The surface covered by this nanobody lay across several strands and their connecting loops, where nonpolar side chains sat among charged ones. It belonged to a secretion system C-terminal sorting domain-containing protein from a Flavobacteriales bacterium, and the sequence may represent only one domain.

Target: MDSSEIDLRISPNPANDYINVEVDFKSQPSEIVLISERGYIYFKKDISSIRSSQEFTVDISTVPAGKYLVTVVNGKTYTTPQKLVVVR

Starting nanobody: DVQLVESGGGVVQPGGSLRLSCVASGYRSIILLAGWYRQAPGKEREKVAHINFFEPPTYADSAKGRFTISRDESKNTVYLQMNSLRPEDTAAYYCRALILSGLRFYWGQGTLVTVSS

Here is the predicted structure of the unmutated complex.
């Protein structure tokens, strides 16, 4: 197992307007991505301004209710995706 | 580099069964969702079955009741169990999968299924 692999945790789940994201950074993250159950990239948010924090909040109030896979992009590296349910 | 490799095709008699496998390989090549497609000579490629990470699998009308798509996450593999095979199932079968690495769809190279007496 690659020791540089990033672990992603999300809460709450189900979520409505926001999610709290915990990720262990070796380098600056650039985007958080929500992928719909049909495989479309439904939501991308630039998170490159987040410094040194391993925990941050993402506003998902514009994301429709549904089921998603969530991953964080760090260069060309992706975190292991986590399942998320958005409720409205 | 990410690769999808299908296997399990072959020649089988009508009424027979085959199990196709689609294995993703490469760095962080985790399959997020996948489908099986087929293309008979002279015809357009058509969707046969689809599986994602939440909902029950879906099937084309021609496959319902005879084919079952499944996955083994520990082996990063998607399967198509094909039962009660008919001559019209003769085709090249292709795996298409959304892969974590690159977050895009990839196609396998195909595996040939021939159903004949």
């Amino acid at each position: 197992m690659d020791s540089s692999e990033i672990d992603l945790r999300i809460s709450p789940n189900p979520a409505n307007d926001y999610i709290n994201v915990e990720v262990d950074f070796k380098s600056q993250p650039s985007e958080i991505v929500l992928i719909s159950e049909r495989g479309y990239i439904y939501f991308k948010k630039d998170i490159s301004s987040i410094r040194s924090s391993q925990e941050f909040t993402v506003d998902i109030s514009t994301v429709p209710a549904g089921k998603y896979l969530v991953t964080v992009v760090n260069g060309k590296t992706y975190t292991t995706p986590q399942k998320l349910v958005v409720v409205r | 580099d990410v690769q999808l490799v299908e296997s399990g095709g072959g020649v089988v008699q009508p009424g027979g069964s085959l199990r196709l496998s689609c294995v993703a390989s490469g760095y962080r090549s985790i399959i997020l969702l996948a489908g099986w497609y087929r293309q008979a000579p002279g015809k357009e490629r058509e969707k046969v079955a689809h599986i994602n990470f939440f909902e029950p699998p879906t099937y084309a009308d021609s496959a319902k009741g005879r084919f079952t798509i499944s996955r083994d996450e520990s082996k990063n593999t998607v399967y198509l169990q094909m039962n009660s095979l008919r001559p019209e199932d003769t085709a090249a079968y292709y795996c298409r999968a959304l892969i974590l690495s690159g977050l895009r769809f990839y196609w396998g190279q195909g595996t040939l299924v021939t159903v004949s007496s």

Residues are numbered sequentially along each chain, without an antibody numbering scheme. All structures were modeled, and every verdict on binding was a prediction from a computed interface score, not a measurement.

At the start, the binder's CDR1 rested on target L69 and P81, its CDR2 lay along target E37, K67, L69 and K83, and its CDR3 reached target I35, G39, Y78 and P81. Each variant was made from, and compared with, the best design so far, called the reference.

## Variant 1: N52R

N52R, in CDR2, was predicted to be neutral, and the starting design remained the reference. The asparagine had hydrogen-bonded to the backbone of target E37, whereas arginine only grazed that residue, despite their opposite charges. Binder E55 gained a salt bridge with target K67 while binder L103 left target Y78, so gains and losses may have canceled.

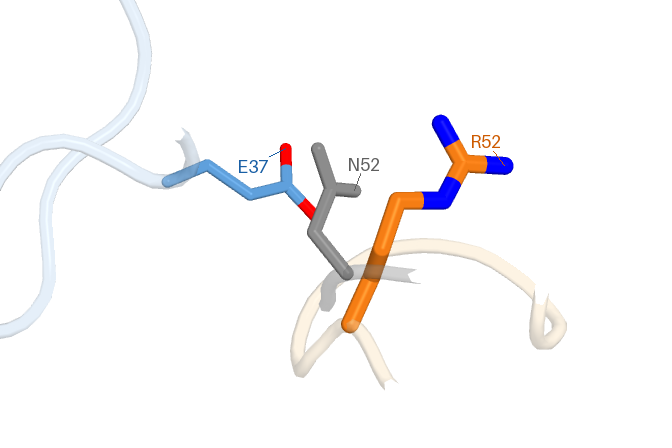
N52R beside target E37, with the old side chain in gray, the new one in orange and the target in blue. The close-ups each come from a single predicted structure, whose polar contacts are dashed; the description keeps to bonds found in a majority of the models.

## Variant 2: F54M

F54M, also in CDR2, underperformed in silico and was dropped. The phenylalanine had packed against target E37, K67, Y68 and K83. With methionine, the binder could not be placed reliably, so no new contacts could be read. A flexible chain may have been a poor substitute for a flat ring lying among long side chains.

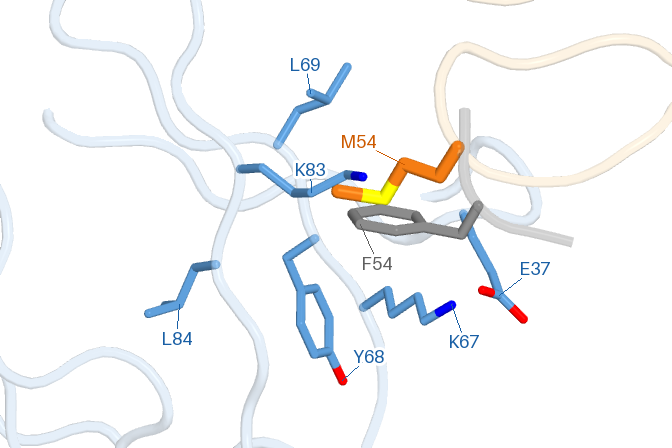
F54M among target E37, K67, Y68, L69 and K83.

## Variant 3: F105L

The CDR3 mutation F105L was inferior by the score and was not kept. The phenylalanine had only brushed target G39, yet the leucine variant had no dependable binding arrangement. So light a contact did not explain the result, though the ring may have supported the binder's own loop.

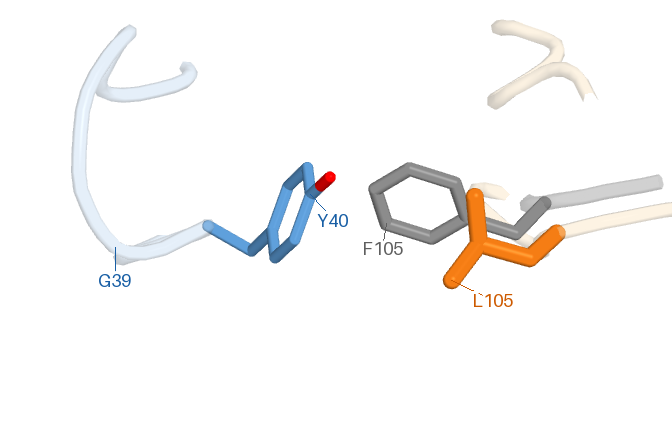
F105L near target G39 and Y40.

## Variant 4: L100F

L100F, in CDR3, was predicted to be deleterious, leaving the reference unchanged. The leucine had nestled against target Y78 and P81, but the position of the mutant on the target was uncertain. Both side chains are hydrophobic, which suggested that the trouble lay in the ring's size or shape.

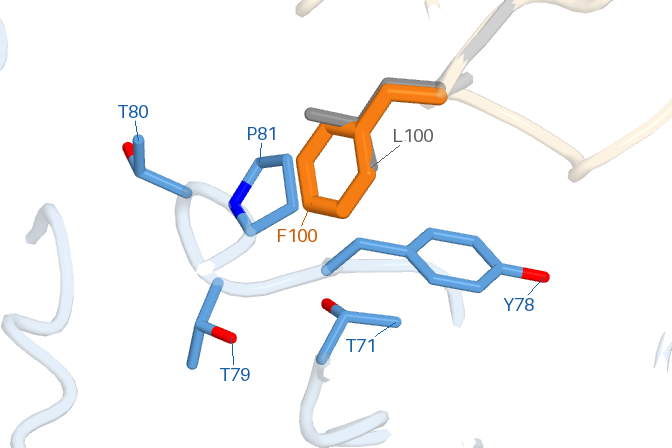
L100F near target Y78 and P81, with the variant laid onto the earlier design's pose.

## Variant 5: L98W

L98W, in CDR3, was level with the reference by the score and was not adopted. Leucine had rested on target G39, while the larger tryptophan reached the nonpolar target residues I35 and I41. The binder shifted, bringing its I30 onto target Y78 and pairing its E55 with target K67. However, binder R28 and L103 lost their hold on Y78, possibly offsetting those gains.

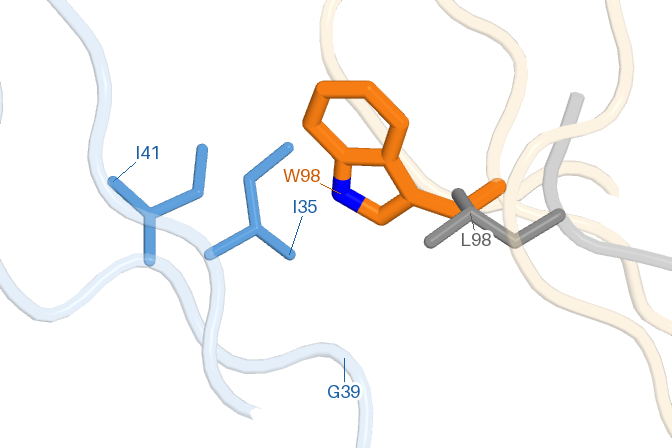
L98W beside target I35, G39 and I41.

## Variant 6: L33I

The CDR1 mutation L33I made no clear difference in silico and was set aside. Leucine had skimmed target E37, R38 and G39, and isoleucine did the same while also grazing S36. Binder R28 lost its hydrogen bond to the backbone of target Y78. Moving a branch point apparently mattered little at so loose a contact.

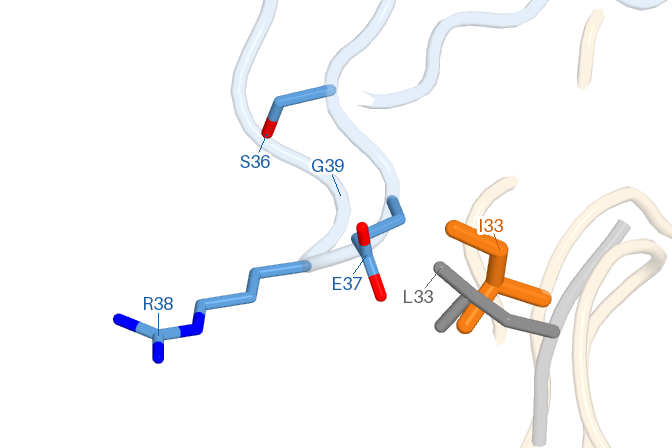
L33I along the target loop from S36 to G39.

## Variant 7: S101P

S101P, in CDR3, outperformed the starting design in silico and became the reference. Serine had made no consistent contact, but proline packed along target G75, K76, T77 and Y78. Its ring offers a nonpolar surface and restricts the backbone, and either property could have helped.

The surrounding contacts rearranged too. Binder I30 met target Y78 as binder R28 and L103 let go of it, binder L100 traded target P81 for T71, and binder E55 formed a salt bridge with target K67.

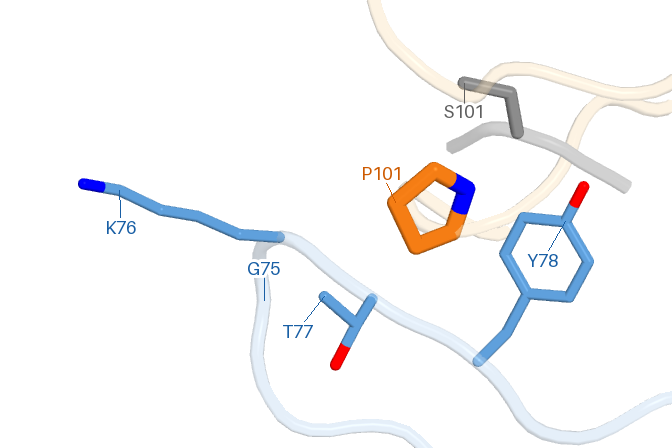
S101P against target G75, K76, T77 and Y78.

## Variant 8: N52G

N52G was predicted to be beneficial and was carried forward. In this reference the CDR2 asparagine made only glancing contact with target E37, as did the glycine that replaced it. The difference appeared next door, where the backbones of binder F53 and F54 gained hydrogen bonds to E37, and F53 gave up its bond to target K83. Glycine permits backbone angles that other residues disfavor, and probably let the loop settle around E37.

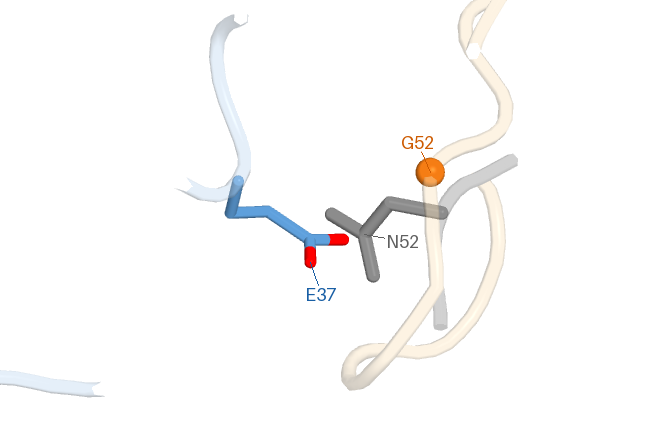
N52G next to target E37.

## Variant 9: R28S

R28S, in CDR1, was neutral by the score, so the reference stood. Arginine had by now been hydrogen-bonding to target S4, whereas the short serine only brushed target K76 and Y78. Binder L103 also lost contact with target I41. The arginine's bond seemed dispensable, as exposed polar contacts that compete with water often are.

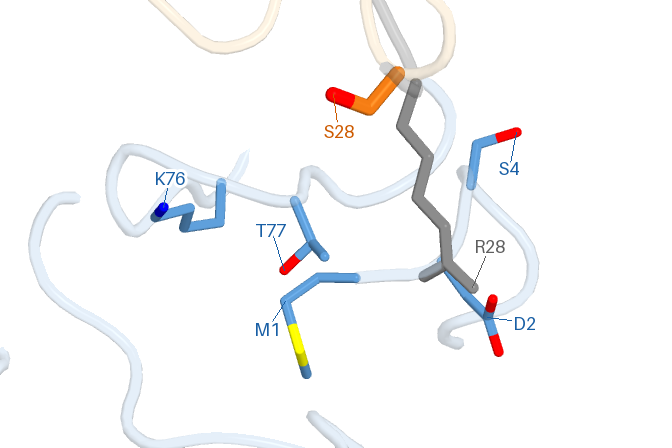
R28S with target S4, K76 and T77 nearby.

## Variant 10: E55D

In CDR2, E55D performed about as well as the reference in silico and was not retained. Like glutamate, aspartate formed a salt bridge with target K67, packed on target E37 and bonded to it through the backbone. The shorter side chain also put its negative charge near that of E37. Elsewhere, binder L33 met target R38 and binder L103 met target V73, but binder K47 approached the similarly charged R38. Either acid appeared to serve.

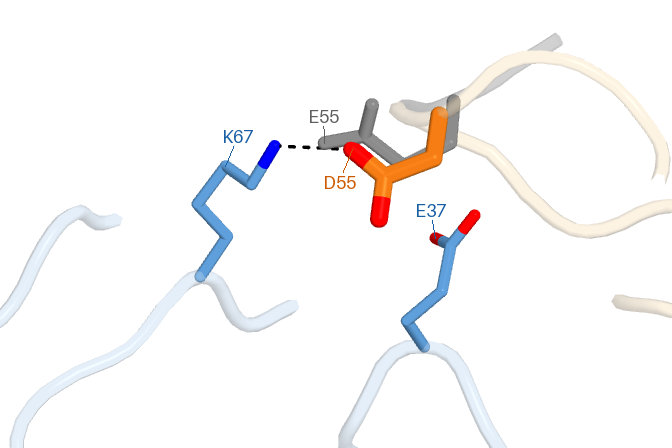
E55D with target E37 and K67.

## Variant 11: L33Q and E55D

L33Q with E55D underperformed in silico, and both were discarded. In CDR1, glutamine turned a faint contact into a hydrogen bond with the backbone of target E37. In CDR2, aspartate kept the salt bridge to target K67 but lost the packing and backbone bond to E37. Binder P101 and F105 also slipped off target G75 and G39, respectively. Because E55D alone had been neutral on this reference, the glutamine, or its pairing with aspartate, was the likely cause.

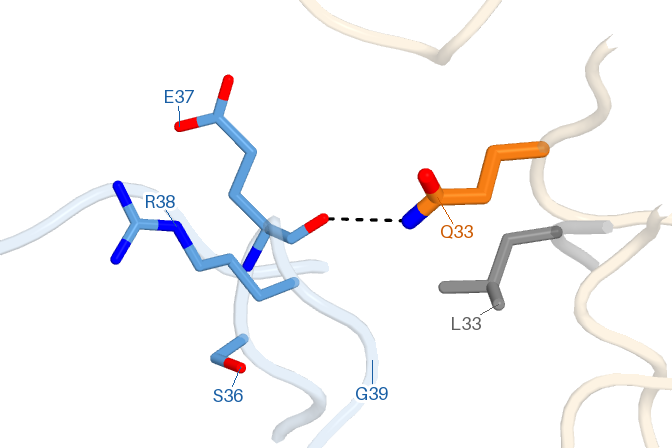
L33Q beside target S36, E37, R38 and G39.

## Variant 12: I30L and F53Y

I30L with F53Y was far superior by the score, and the pair entered the reference. In CDR1, leucine kept isoleucine's contact with target Y78 and added P81. In CDR2, tyrosine preserved the backbone bond to target E37 and the packing on L69, while exchanging packing on S36 and E37 for P81. Binder F54 reached P81 too, and binder L33 met target R38, although binder L103 left target I41.

This gathering of nonpolar surfaces around P81 offered a plausible explanation, but neither mutation was tested alone.

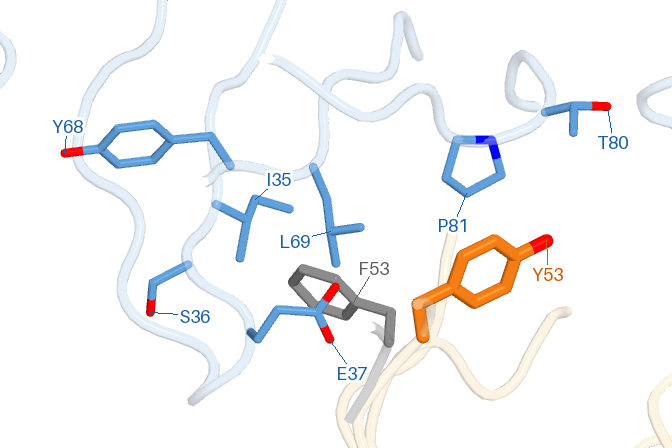
F53Y near target S36, E37, L69 and P81.

## Variant 13: Y53L and L98M

Y53L with L98M was predicted to be deleterious and went no further. The CDR2 leucine kept the tyrosine's partners, target E37, L69 and P81, and the CDR3 methionine turned light touches on target I35 and G39 into packing. Meanwhile, binder F54 traded target P81 for E37, and binder L103 replaced P101 on target V73. These contacts gave no clear explanation, and the cost could not be assigned to either mutation.

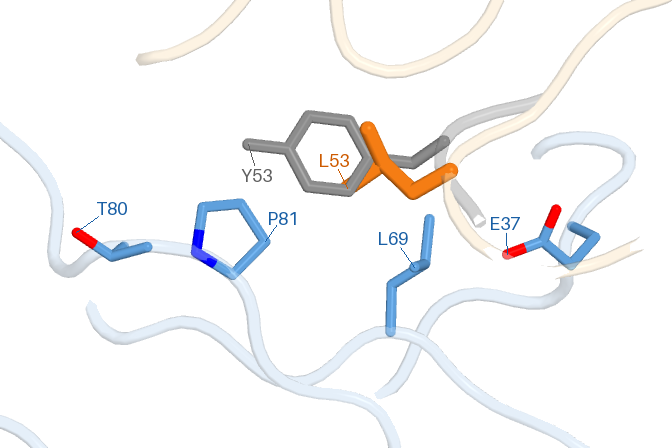
Y53L beside target E37, L69 and P81.

## Variant 14: E55D and L98W

E55D with L98W outperformed the reference in silico and replaced it. The CDR2 aspartate kept the salt bridge to target K67 and added a backbone hydrogen bond to target E37, despite their like charges. The CDR3 tryptophan covered target I35, G39 and I41, where leucine had only skimmed I35 and G39. Binder L103 gained target V73, while binder L33, F54 and L100 lost target R38, P81 and T71, respectively.

Each mutation had been neutral on an earlier reference, so the benefit may have required their combination or the changes adopted since.

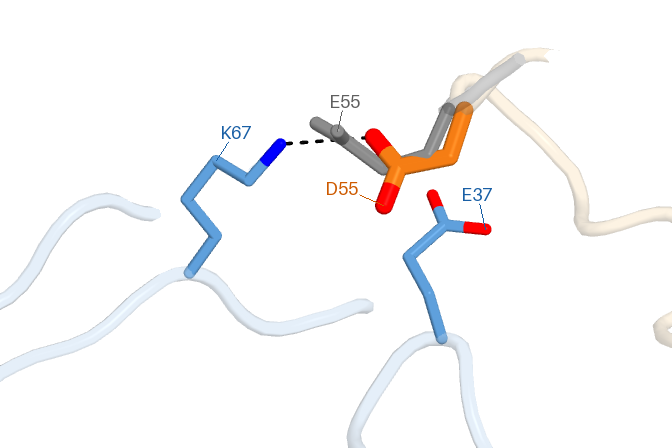
E55D with target E37 and K67.

## Variant 15: L30S and F54Y

L30S with F54Y was far inferior by the score and was rejected. In CDR1, serine still touched target Y78 but lost P81, which binder L100 picked up. In CDR2, tyrosine hydrogen-bonded to the backbone of target Y68 and packed on E37, K67, L69 and K83, but lost phenylalanine's backbone bond to E37 and its contact with Q82. Both mutations added polarity at nonpolar contacts, and either might have been responsible.

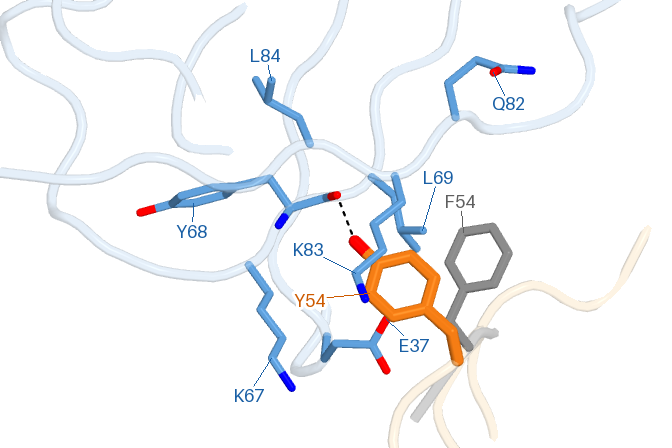
F54Y among target E37, K67, Y68, L69, Q82 and K83.

## Variant 16: L100F

On the current reference, L100F underperformed by a wide margin in silico and was not kept. The CDR3 leucine had packed on target Y78, and phenylalanine added target V33, I35 and I41, but the binder moved. Binder R28 gained contacts with Y78, binder L32 abandoned target L69 and P81 for I35, and binder L33 left target E37. As in variant 4, the ring seemed incompatible with the existing fit, however much it touched.

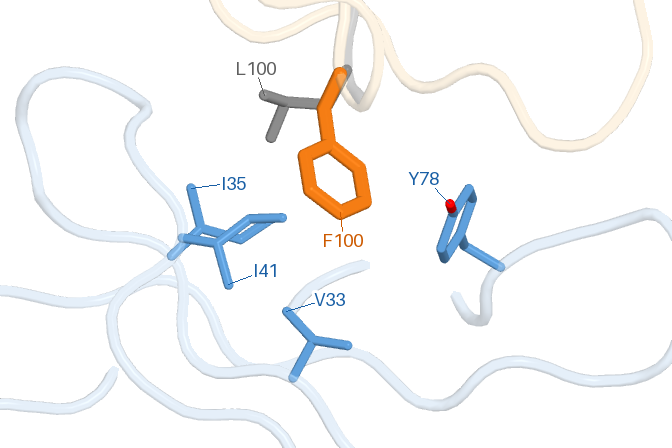
L100F near target V33, I35, I41 and Y78, with the old binder laid onto the new pose.

## Variant 17: F54Y and L103Y

F54Y with L103Y was predicted to be strongly deleterious, and the reference was retained. The CDR2 tyrosine kept the backbone bond to target E37 and the packing on L69 and K83, lost Q82, and bonded to the backbone of P81. The CDR3 tyrosine stayed on target V73 but traded V33 for the charged E31 and K44. Binder W98 left target G39 and I41 for Y42, a displacement that may have been costly. F54Y appeared in both this variant and variant 15, which made it suspect, but it was never isolated.

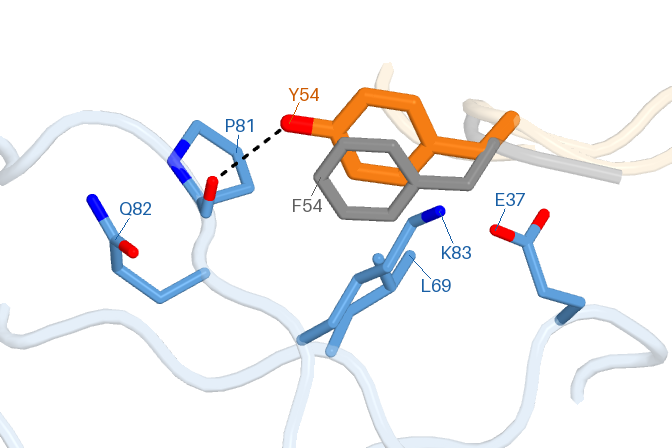
F54Y near target E37, L69, P81, Q82 and K83.

## What the target wanted

The best design was variant 14, which carried I30L, N52G, F53Y, E55D, L98W and S101P. It was far superior to the start by the score, and its interface was predicted with confidence.

Final nanobody: DVQLVESGGGVVQPGGSLRLSCVASGYRSLILLAGWYRQAPGKEREKVAHIGYFDPPTYADSAKGRFTISRDESKNTVYLQMNSLRPEDTAAYYCRAWILPGLRFYWGQGTLVTVSS

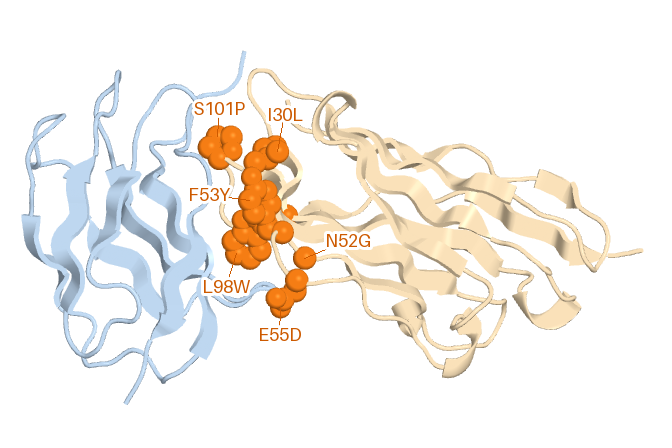
The final complex, with the target in pale blue, the binder in pale orange and the side chains that differ from the start as orange spheres.

The predictions favored nonpolar cover over target L69, Y78 and P81, supplied by binder L30, L32, Y53, F54 and L100. They also favored proline at binder position 101, against the target's G75 to Y78 loop. Binder W98 covered target I35, G39 and I41, though it helped only when introduced with D55 on a later reference, and binder L103 rested on target V33 and V73.

Target E37 was the polar anchor, held by the backbone of binder residues 53 to 55 and by binder H50. Here the predictions favored glycine at binder position 52, and either acid at 55 could pair with target K67.

They argued against phenylalanine at binder position 100 and against giving up phenylalanine at 54 or 105. Polar substitutions at binder positions 30, 33 and 103 also warranted caution, although each came with a second mutation. Extra contacts were generally not favored when they displaced the ones already holding the modeled interface together.